Side-chain substitutions in a minibinder against RecX

The target was the regulatory protein RecX from Desulfuromonadales, or possibly one domain of it.

Target sequence: MAPRTDAWSSALRLLSRREYSEAMLRERLQRKGFDSDQIEHALERCRSYNYVNDERFARIRARQLLASGRAVGPALMADLRHQRIGDSIARKAINDLEEEFSQAEILKDLCQRRFPDFDFQTADDRSRRRVFNYLRRRGFASAVLFQYFSEER

Starting binder, a 66-residue minibinder: SELIQRIDKLVDELEELQAEYVRAAKKARSPEVKNKLEDTAWDIEDVISDLLYVLRELSEEERRRR

Predicted starting complex, target first:
Amino acid sequence: MAPRTDAWSSALRLLSRREYSEAMLRERLQRKGFDSDQIEHALERCRSYNYVNDERFARIRARQLLASGRAVGPALMADLRHQRIGDSIARKAINDLEEEFSQAEILKDLCQRRFPDFDFQTADDRSRRRVFNYLRRRGFASAVLFQYFSEER
Amino acid sequence: SELIQRIDKLVDELEELQAEYVRAAKKARSPEVKNKLEDTAWDIEDVISDLLYVLRELSEEERRRR
């Protein structure tokens, strides 16, 4: 393991692997042992080069979560809060994507990919519970699920 | 502390592995293989997110004890 020379080099290495919210990047640099002055100077440089941007982070992450079906509705907001994105930025990112994504279409694509052999009408109760729990964890409301599976013919 | 440093290093390694899975998924010829690689990359993301939360909590506990 090569020694780190400064907070700037560490920030660049972290950002080369994935996007970060500014708060999460600060936390990573703090845990790597840099002092506050080193960290704030590195973050200022990251902001000036647009290497960190909370609005961009929120949009990219929200889009990825929606497209994959990993988080919708309340689960999507909860994920962005967990990434230390402020509520106004998170809500704007989600609102901007609402017209692009339909929860019904996301659900259909997820079920076709993840549960291709599942048939709600003929499945036993254990299978139904397993599929519903999986989908509810991702933020799909029970009413949405019941409507979808009752109409899936 | 040693636990905090070990977890931080593990997060570094998991981020590198996640990036490899994402790149492999982009190159996959089979839709089934692509889906499996993407699912695994997301499972790794979940673990990274959990560990970062644990690091925050452990760091706060150490600060309160000082």
């Amino acid at each position: 393991m090569a020694p780190r020379t400064d907070a700037w080099s560490s920030a660049l290495r972290l950002l080369s692997r994935r996007e970060y919210s500014e708060a999460m990047l600060r936390e990573r640099l703090q845990r790597k042992g840099f002092d506050s002055d080193q960290i704030e100077h590195a973050l200022e440089r990251c902001r000036s080069y647009n290497y960190v941007n909370d609005e961009r982070f929120a949009r990219i992450r929200a889009r990825q979560l929606l497209a994959s079906g990993r988080a919708v509705g309340p689960a999507l907001m909860a994920d962005l809060r967990h990434q230390r994105i402020g509520d106004s930025i998170a809500r704007k990112a989600i609102n901007d994507l609402e017209e692009e994504f339909s929860q019904a279409e996301i659900l259909k694509d997820l079920c076709q990919r993840r549960f291709p052999d599942f048939d709600f009408q003929t499945a036993d109760d254990r299978s139904r519970r397993r599929v519903f729990n999986y989908l509810r964890r991702r933020g799909f409301a029970s009413a949405v699920l019941f409507q979808y599976f009752s109409e899936e013919r | 502390s040693e636990l905090i440093q070990r977890i931080d290093k593990l997060v570094d390694e998991l981020e590198e592995l996640q990036a490899e899975y994402v790149r492999a998924a982009k190159k996959a010829r089979s839709p089934e293989v692509k889906n499996k690689l993407e699912d695994t990359a997301w499972d790794i993301e979940d673990v990274i997110s959990d560990l970062l939360y644990v690091l925050r909590e452990l760091s706060e506990e150490e600060r309160r004890r000082r």

All structures and binding outcomes described here came from computation, not from experiment.

1. The predicted effect of D12F on binding was strongly unfavorable relative to the starting design, which served as the template, the best design so far. On the binder's first helix, D12 had formed salt bridges with target R17, R28 and K32. Phenylalanine offered this basic cluster no countercharge, which probably explained why the variant could not be placed with confidence.

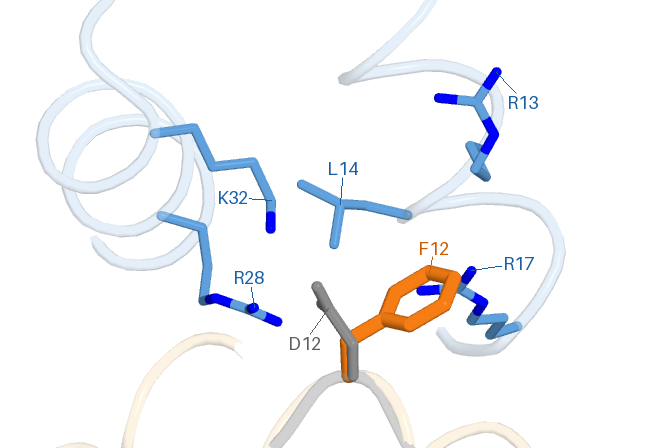
D12F laid onto the template's pose, with the old side chain in gray, the new one in orange and target residues, including R17, R28 and K32, in blue. These views use one predicted model apiece and draw its polar contacts as dashes; some don't hold up in repeat predictions, and the text doesn't count them.

2. With N35W introduced on the second helix, the predicted affinity held roughly steady. Tryptophan lay against target R113, as asparagine had, and binder E15 gained a salt bridge with target R18. The larger ring apparently added little and was not kept.

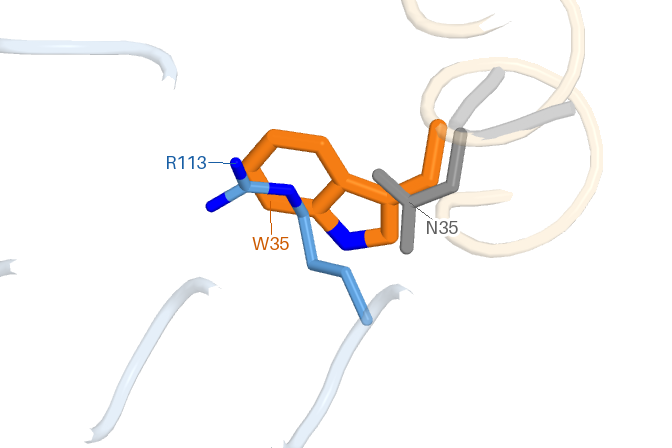
N35W beside target R113.

3. The modelled affinity conferred by W42M trailed that of the template. In the second helix, W42 had rested against target Q64, L65 and R70, whereas the methionine variant had no reliable pose. A slim, flexible side chain probably could not replace the broad indole surface.

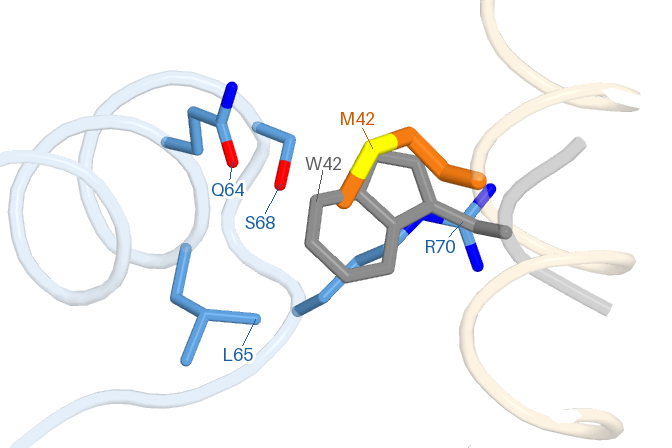
W42M with target Q64, L65, S68 and R70.

4. E45L had an unfavorable effect on computed binding. E45, on the second helix, had paired with target R18 and R61 and also packed against R61. Leucine offered hydrophobic bulk without the charge, a likely reason that no dependable complex emerged.

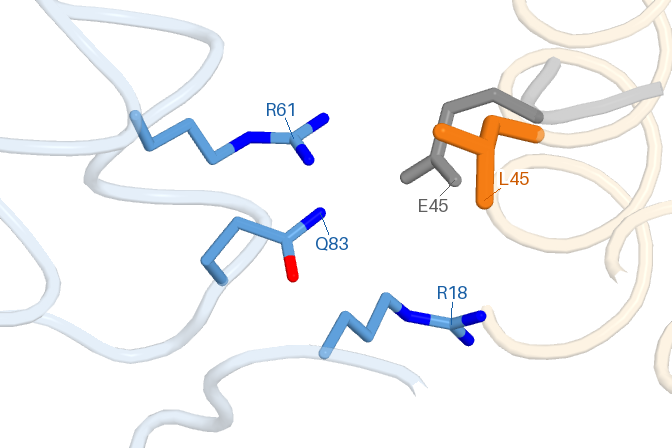
E45L near target R18, R61 and Q83.

5. With Q18F in the first helix, the expected affinity stayed about level. Binder Q18 had only grazed target R18, while phenylalanine packed against it, as binder I48 now also did. The added contact brought no clear benefit, and the template was retained.

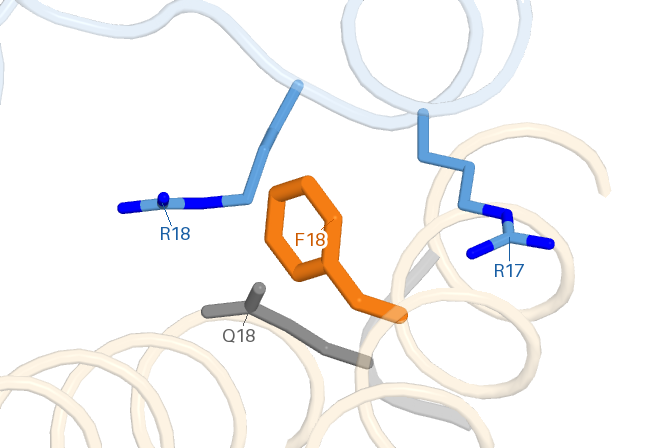
Binder swap Q18F beside target R17 and R18.

6. W42Y conferred a predicted affinity below the template's, and its pose was uncertain. Tyrosine preserved an aromatic ring where tryptophan had met target Q64, L65 and R70. Taken with round 3, this suggested that the site needed the size or shape of indole, and that aromaticity alone was insufficient.

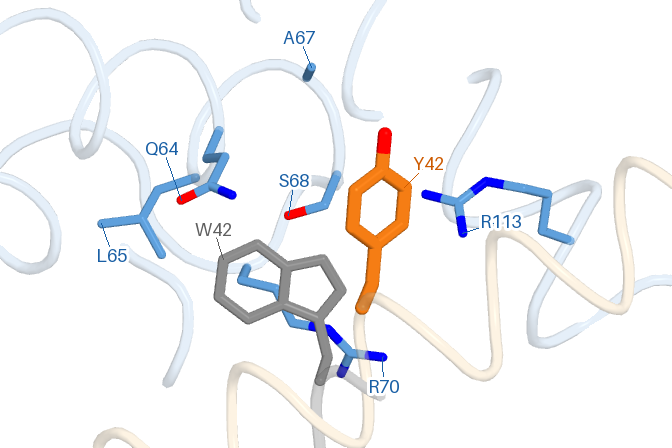
W42Y among target residues including Q64, L65 and R70.

7. The computed effect of S49D on binding was unfavorable. On the second helix, S49 had made a backbone hydrogen bond with target H82 and a hydrogen bond with Q83. The variant gave no trustworthy pose, but the new carboxylate may have been repelled by nearby target D79.

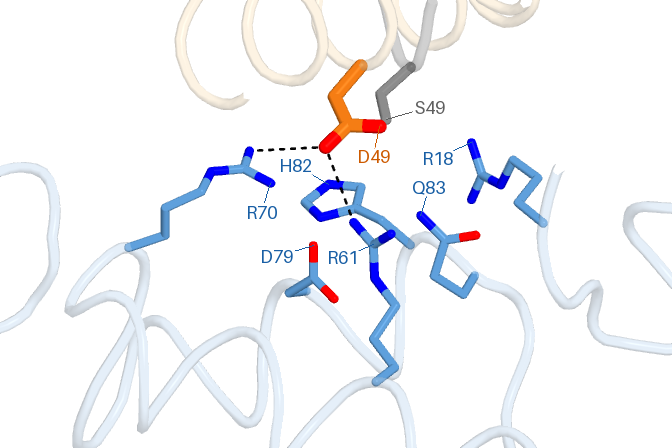
S49D near target D79, H82 and Q83.

8. With D12N introduced, the predicted affinity fell sharply, and the binder could not be confidently positioned. Asparagine nearly matched aspartate in shape but could not form its salt bridges to target R17, R28 and K32. This implicated lost charge more directly than round 1 had.

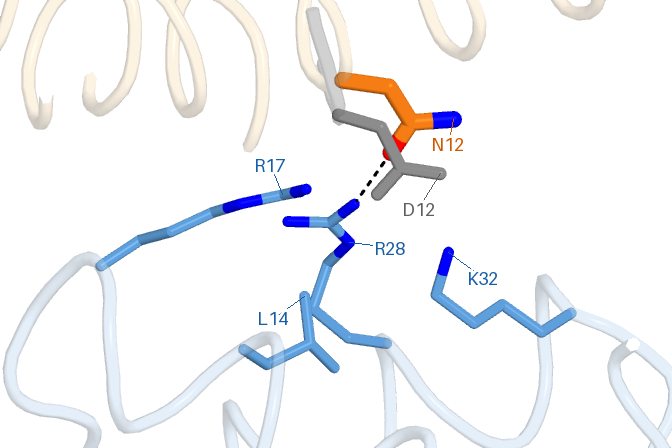
D12N facing target L14, R17, R28 and K32.

9. The modelled affinity conferred by E16D, D39E and E45K together lay far below the template's, with no reliable pose. The swaps shortened an acid paired with target R17, lengthened a residue that made a backbone hydrogen bond with R70, and reversed the charge facing R18 and R61. The reversal was a plausible culprit, although no swap was tested alone.

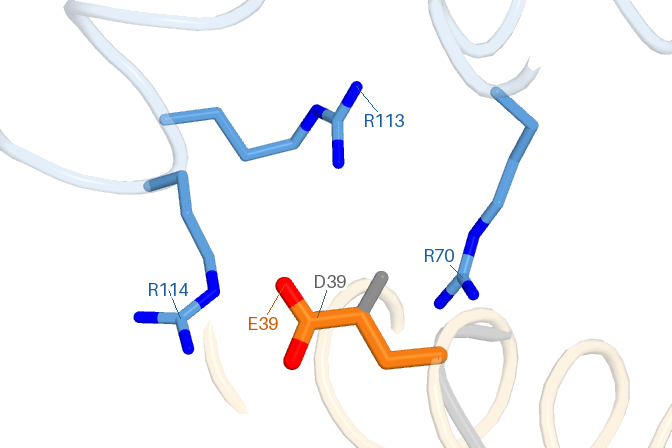
D39E laid onto the template's pose, near target R70, R113 and R114.

10. E45Y was predicted to affect binding unfavorably, and the arrangement of the complex was left in doubt. Tyrosine can stack against arginine, but it could not reproduce the glutamate's ion pairs with target R18 and R61. As with leucine, bulk seemed a poor substitute for charge.

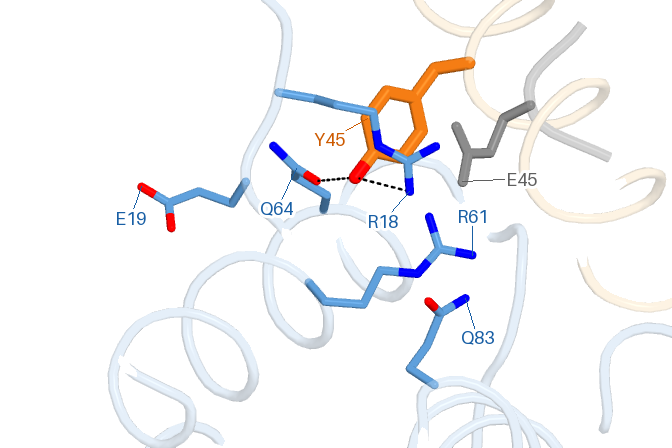
E45Y with surrounding target residues including R18, R61 and Q64.

11. With D8K, L52W and L55T combined, the computed affinity dropped steeply and no credible pose remained. D8, on the first helix, had formed salt bridges with target R28 and K32 and lain against R31. On the second, L52 had contacted target M24, and L55 had contacted R31. Placing lysine among basic residues was probably costly, but its effect could not be separated from the other swaps.

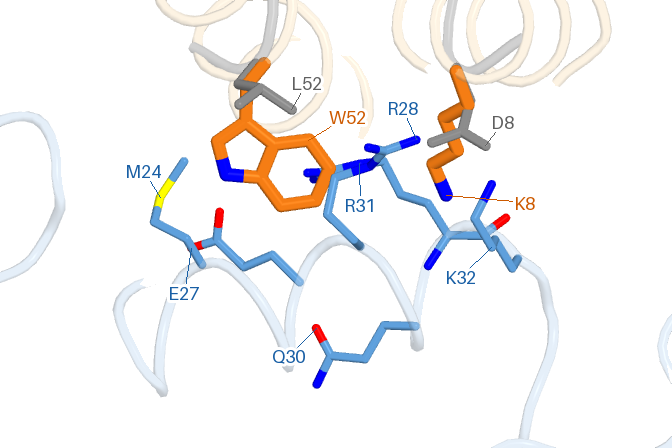
D8K and L52W laid onto the template's pose, near target M24, R28, R31 and K32.

12. The affinity expected from E45P fell far short of the template's, and the binder lacked a dependable placement. Proline removed the charge that had engaged target R18 and R61 and probably also distorted the second helix. That would account for a larger loss than with leucine or tyrosine.

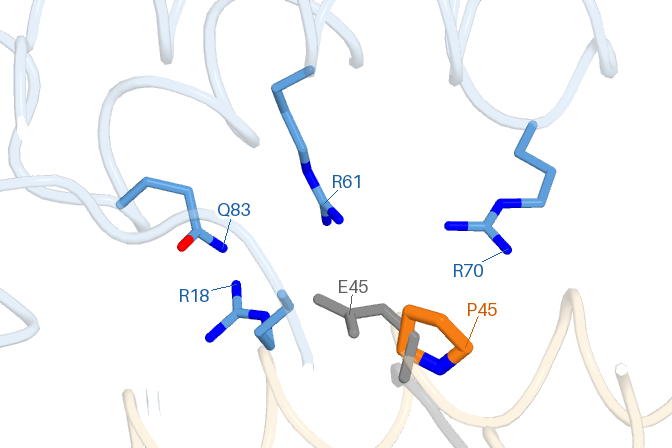
E45P near target R18, R61, R70 and Q83.

13. The predicted effect of Q18R on binding was favorable, and the variant became the template. The binder's glutamine had brushed target R18, and the new arginine only skimmed target R17 and R18. Such faint contacts did not explain the gain, particularly between like charges.

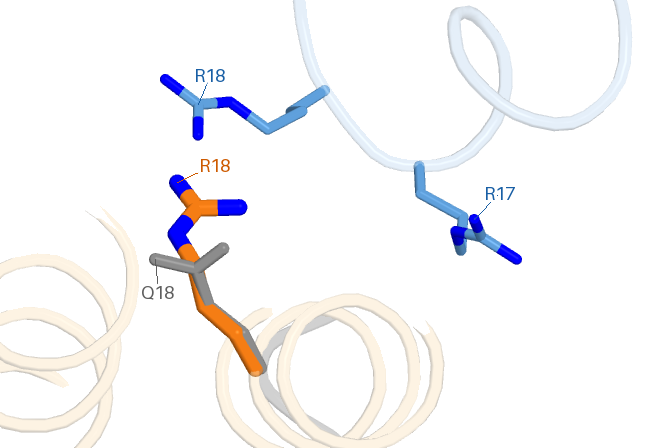
Binder swap Q18R beside target R17 and R18.

14. With L55A added, the modelled affinity rose, and the swap was carried forward. Alanine packed against target R31, as leucine had. The contacts left the reason open, although a smaller, helix-favoring residue may have given the arginine more room.

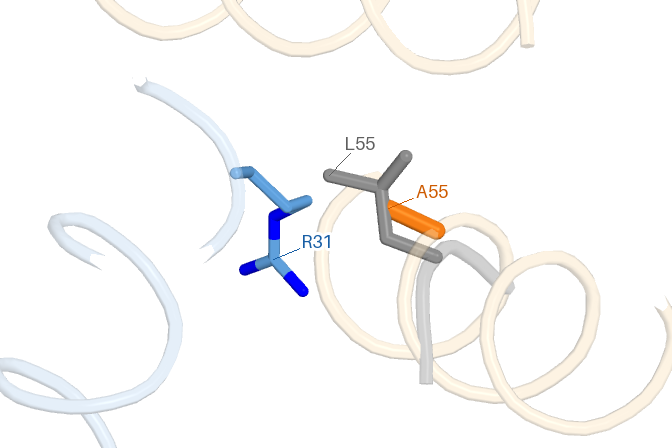
L55A beside target R31.

15. The predicted affinity conferred by E45D, S49N and L52F exceeded the template's, and all three were kept. D45 retained the salt bridge with target R61 but lost that with R18 and sat near the like-charged D79. N49 hydrogen-bonded to target H82 and Q83 and packed against H82. F52 extended the leucine's contact with target M24 to R28, while binder R56 gained hydrogen bonds to H82. Fuller packing may have outweighed the lost ion pair, but no single swap could be credited.

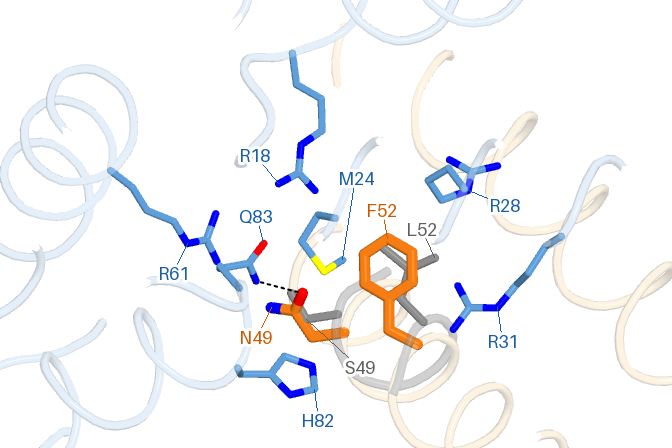
L52F and S49N with target residues including M24, R28, H82 and Q83.

16. The joint effect of R18M, D45N and A55N on computed binding was strongly unfavorable, leaving the pose unresolved. In the current template, binder R18 had hydrogen-bonded to the backbone of target R17, D45 had paired with R61, and A55 had touched R31. Neutralizing position 45 resembled earlier losses there, though the other swaps may have contributed.

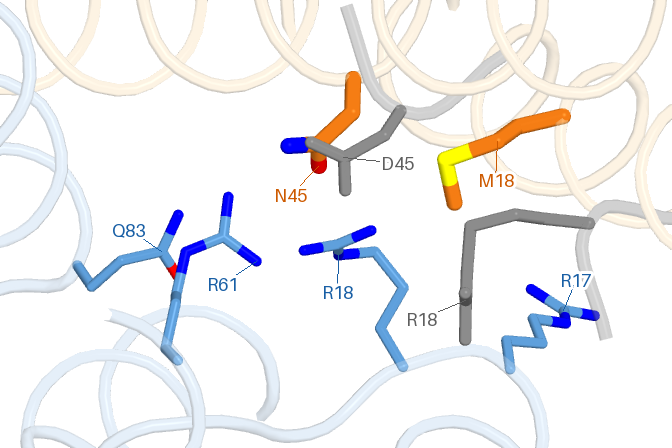
Binder swaps D45N and R18M near target R17, R18, R61 and Q83.

17. With A19N introduced on the first helix, the predicted affinity was essentially unchanged. Alanine had scarcely reached target R17, whereas asparagine hydrogen-bonded to its backbone. The bond perhaps only repaid the cost of displacing water, and the swap was not retained.

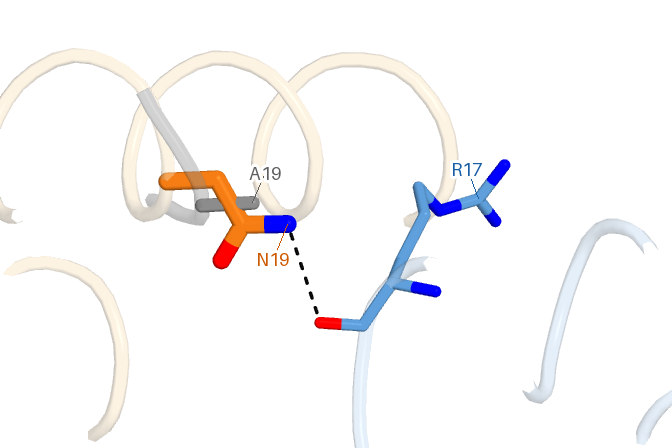
A19N beside target R17.

18. The modelled affinity conferred by D12E trailed the template's by a wide margin. Glutamate kept the salt bridge with target K32 and reached R13, but lost the aspartate's contacts with R17 and R28. Binder D8 also lost its bonds to target R28 and K32. New salt bridges from D8 to target R31 and from D45 to target R18, and packing of F52 against target E27, did not compensate. Position 12 thus appeared to require the right length as well as the right charge.

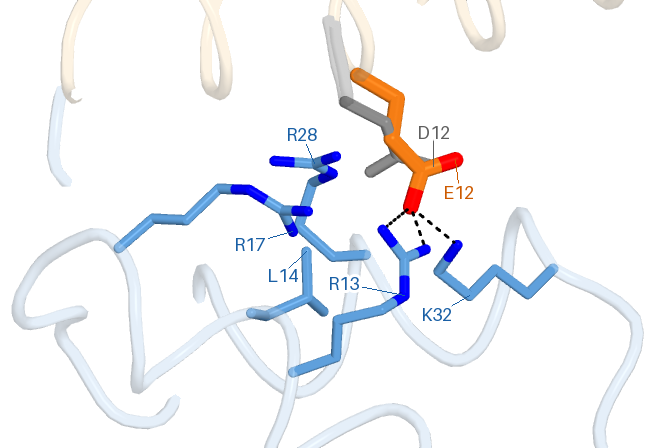
D12E with target R13, L14, R17, R28 and K32.

19. S59E had a favorable predicted effect on binding and was adopted. Late in the second helix, serine had made no stable contact with the target, whereas glutamate formed a salt bridge with R31. Binder D46 also gained one with target R138. The longer, acidic side chain probably helped by reaching a charge that serine could not.

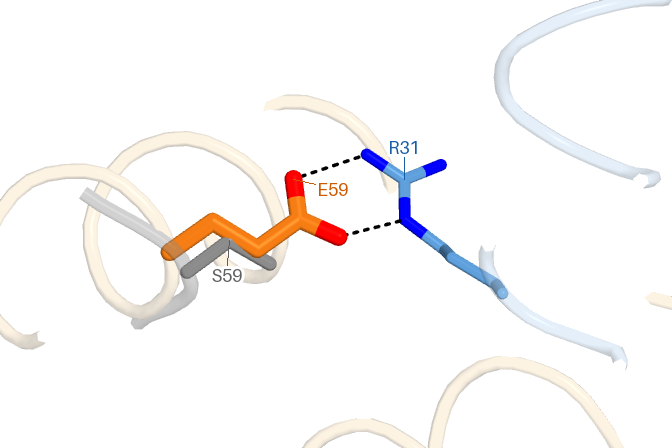
S59E beside target R31.

The best design overall carried Q18R, E45D, S49N, L52F, L55A and S59E. Its predicted binding was far better than that of the starting design, and its interface was modelled with confidence.

Final sequence: SELIQRIDKLVDELEELRAEYVRAAKKARSPEVKNKLEDTAWDIDDVINDLFYVARELEEEERRRR

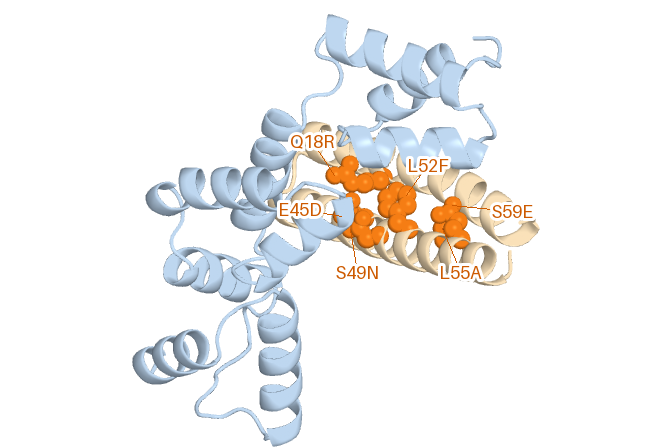
The final complex, with the target in pale blue, the binder in pale orange and side chains that differ from the start as orange spheres.

The predictions favored an acidic binder face matched to this arginine-rich site. On the first helix, binder D8, D12, E15 and E16 engaged the cluster of target R17, R28 and K32, and position 12 needed aspartate in every comparison. On the second, they favored an acid at 45 facing target R61 and glutamate at 59 facing R31. Binder D39, D43 and D46 supplied further salt bridges among target R70, R113 and R138, although none was varied alone. Packing was best served by tryptophan at 42, against target Q64, L65, S68 and R70, and by alanine rather than leucine at 55. Arginine was preferred at binder position 18 for unclear reasons, while N49 and F52 were supported only in combination with D45.

The predictions argued against neutralizing or lengthening binder D12, shrinking W42, placing aspartate at 49, or exchanging the acid at 45 for a hydrophobic residue or proline. Lysine facing the target's basic clusters was also suspect, though it was tested only alongside other swaps. Aromatic bulk at binder positions 18 and 35, and an extra hydrogen bond at 19, offered no clear predicted advantage.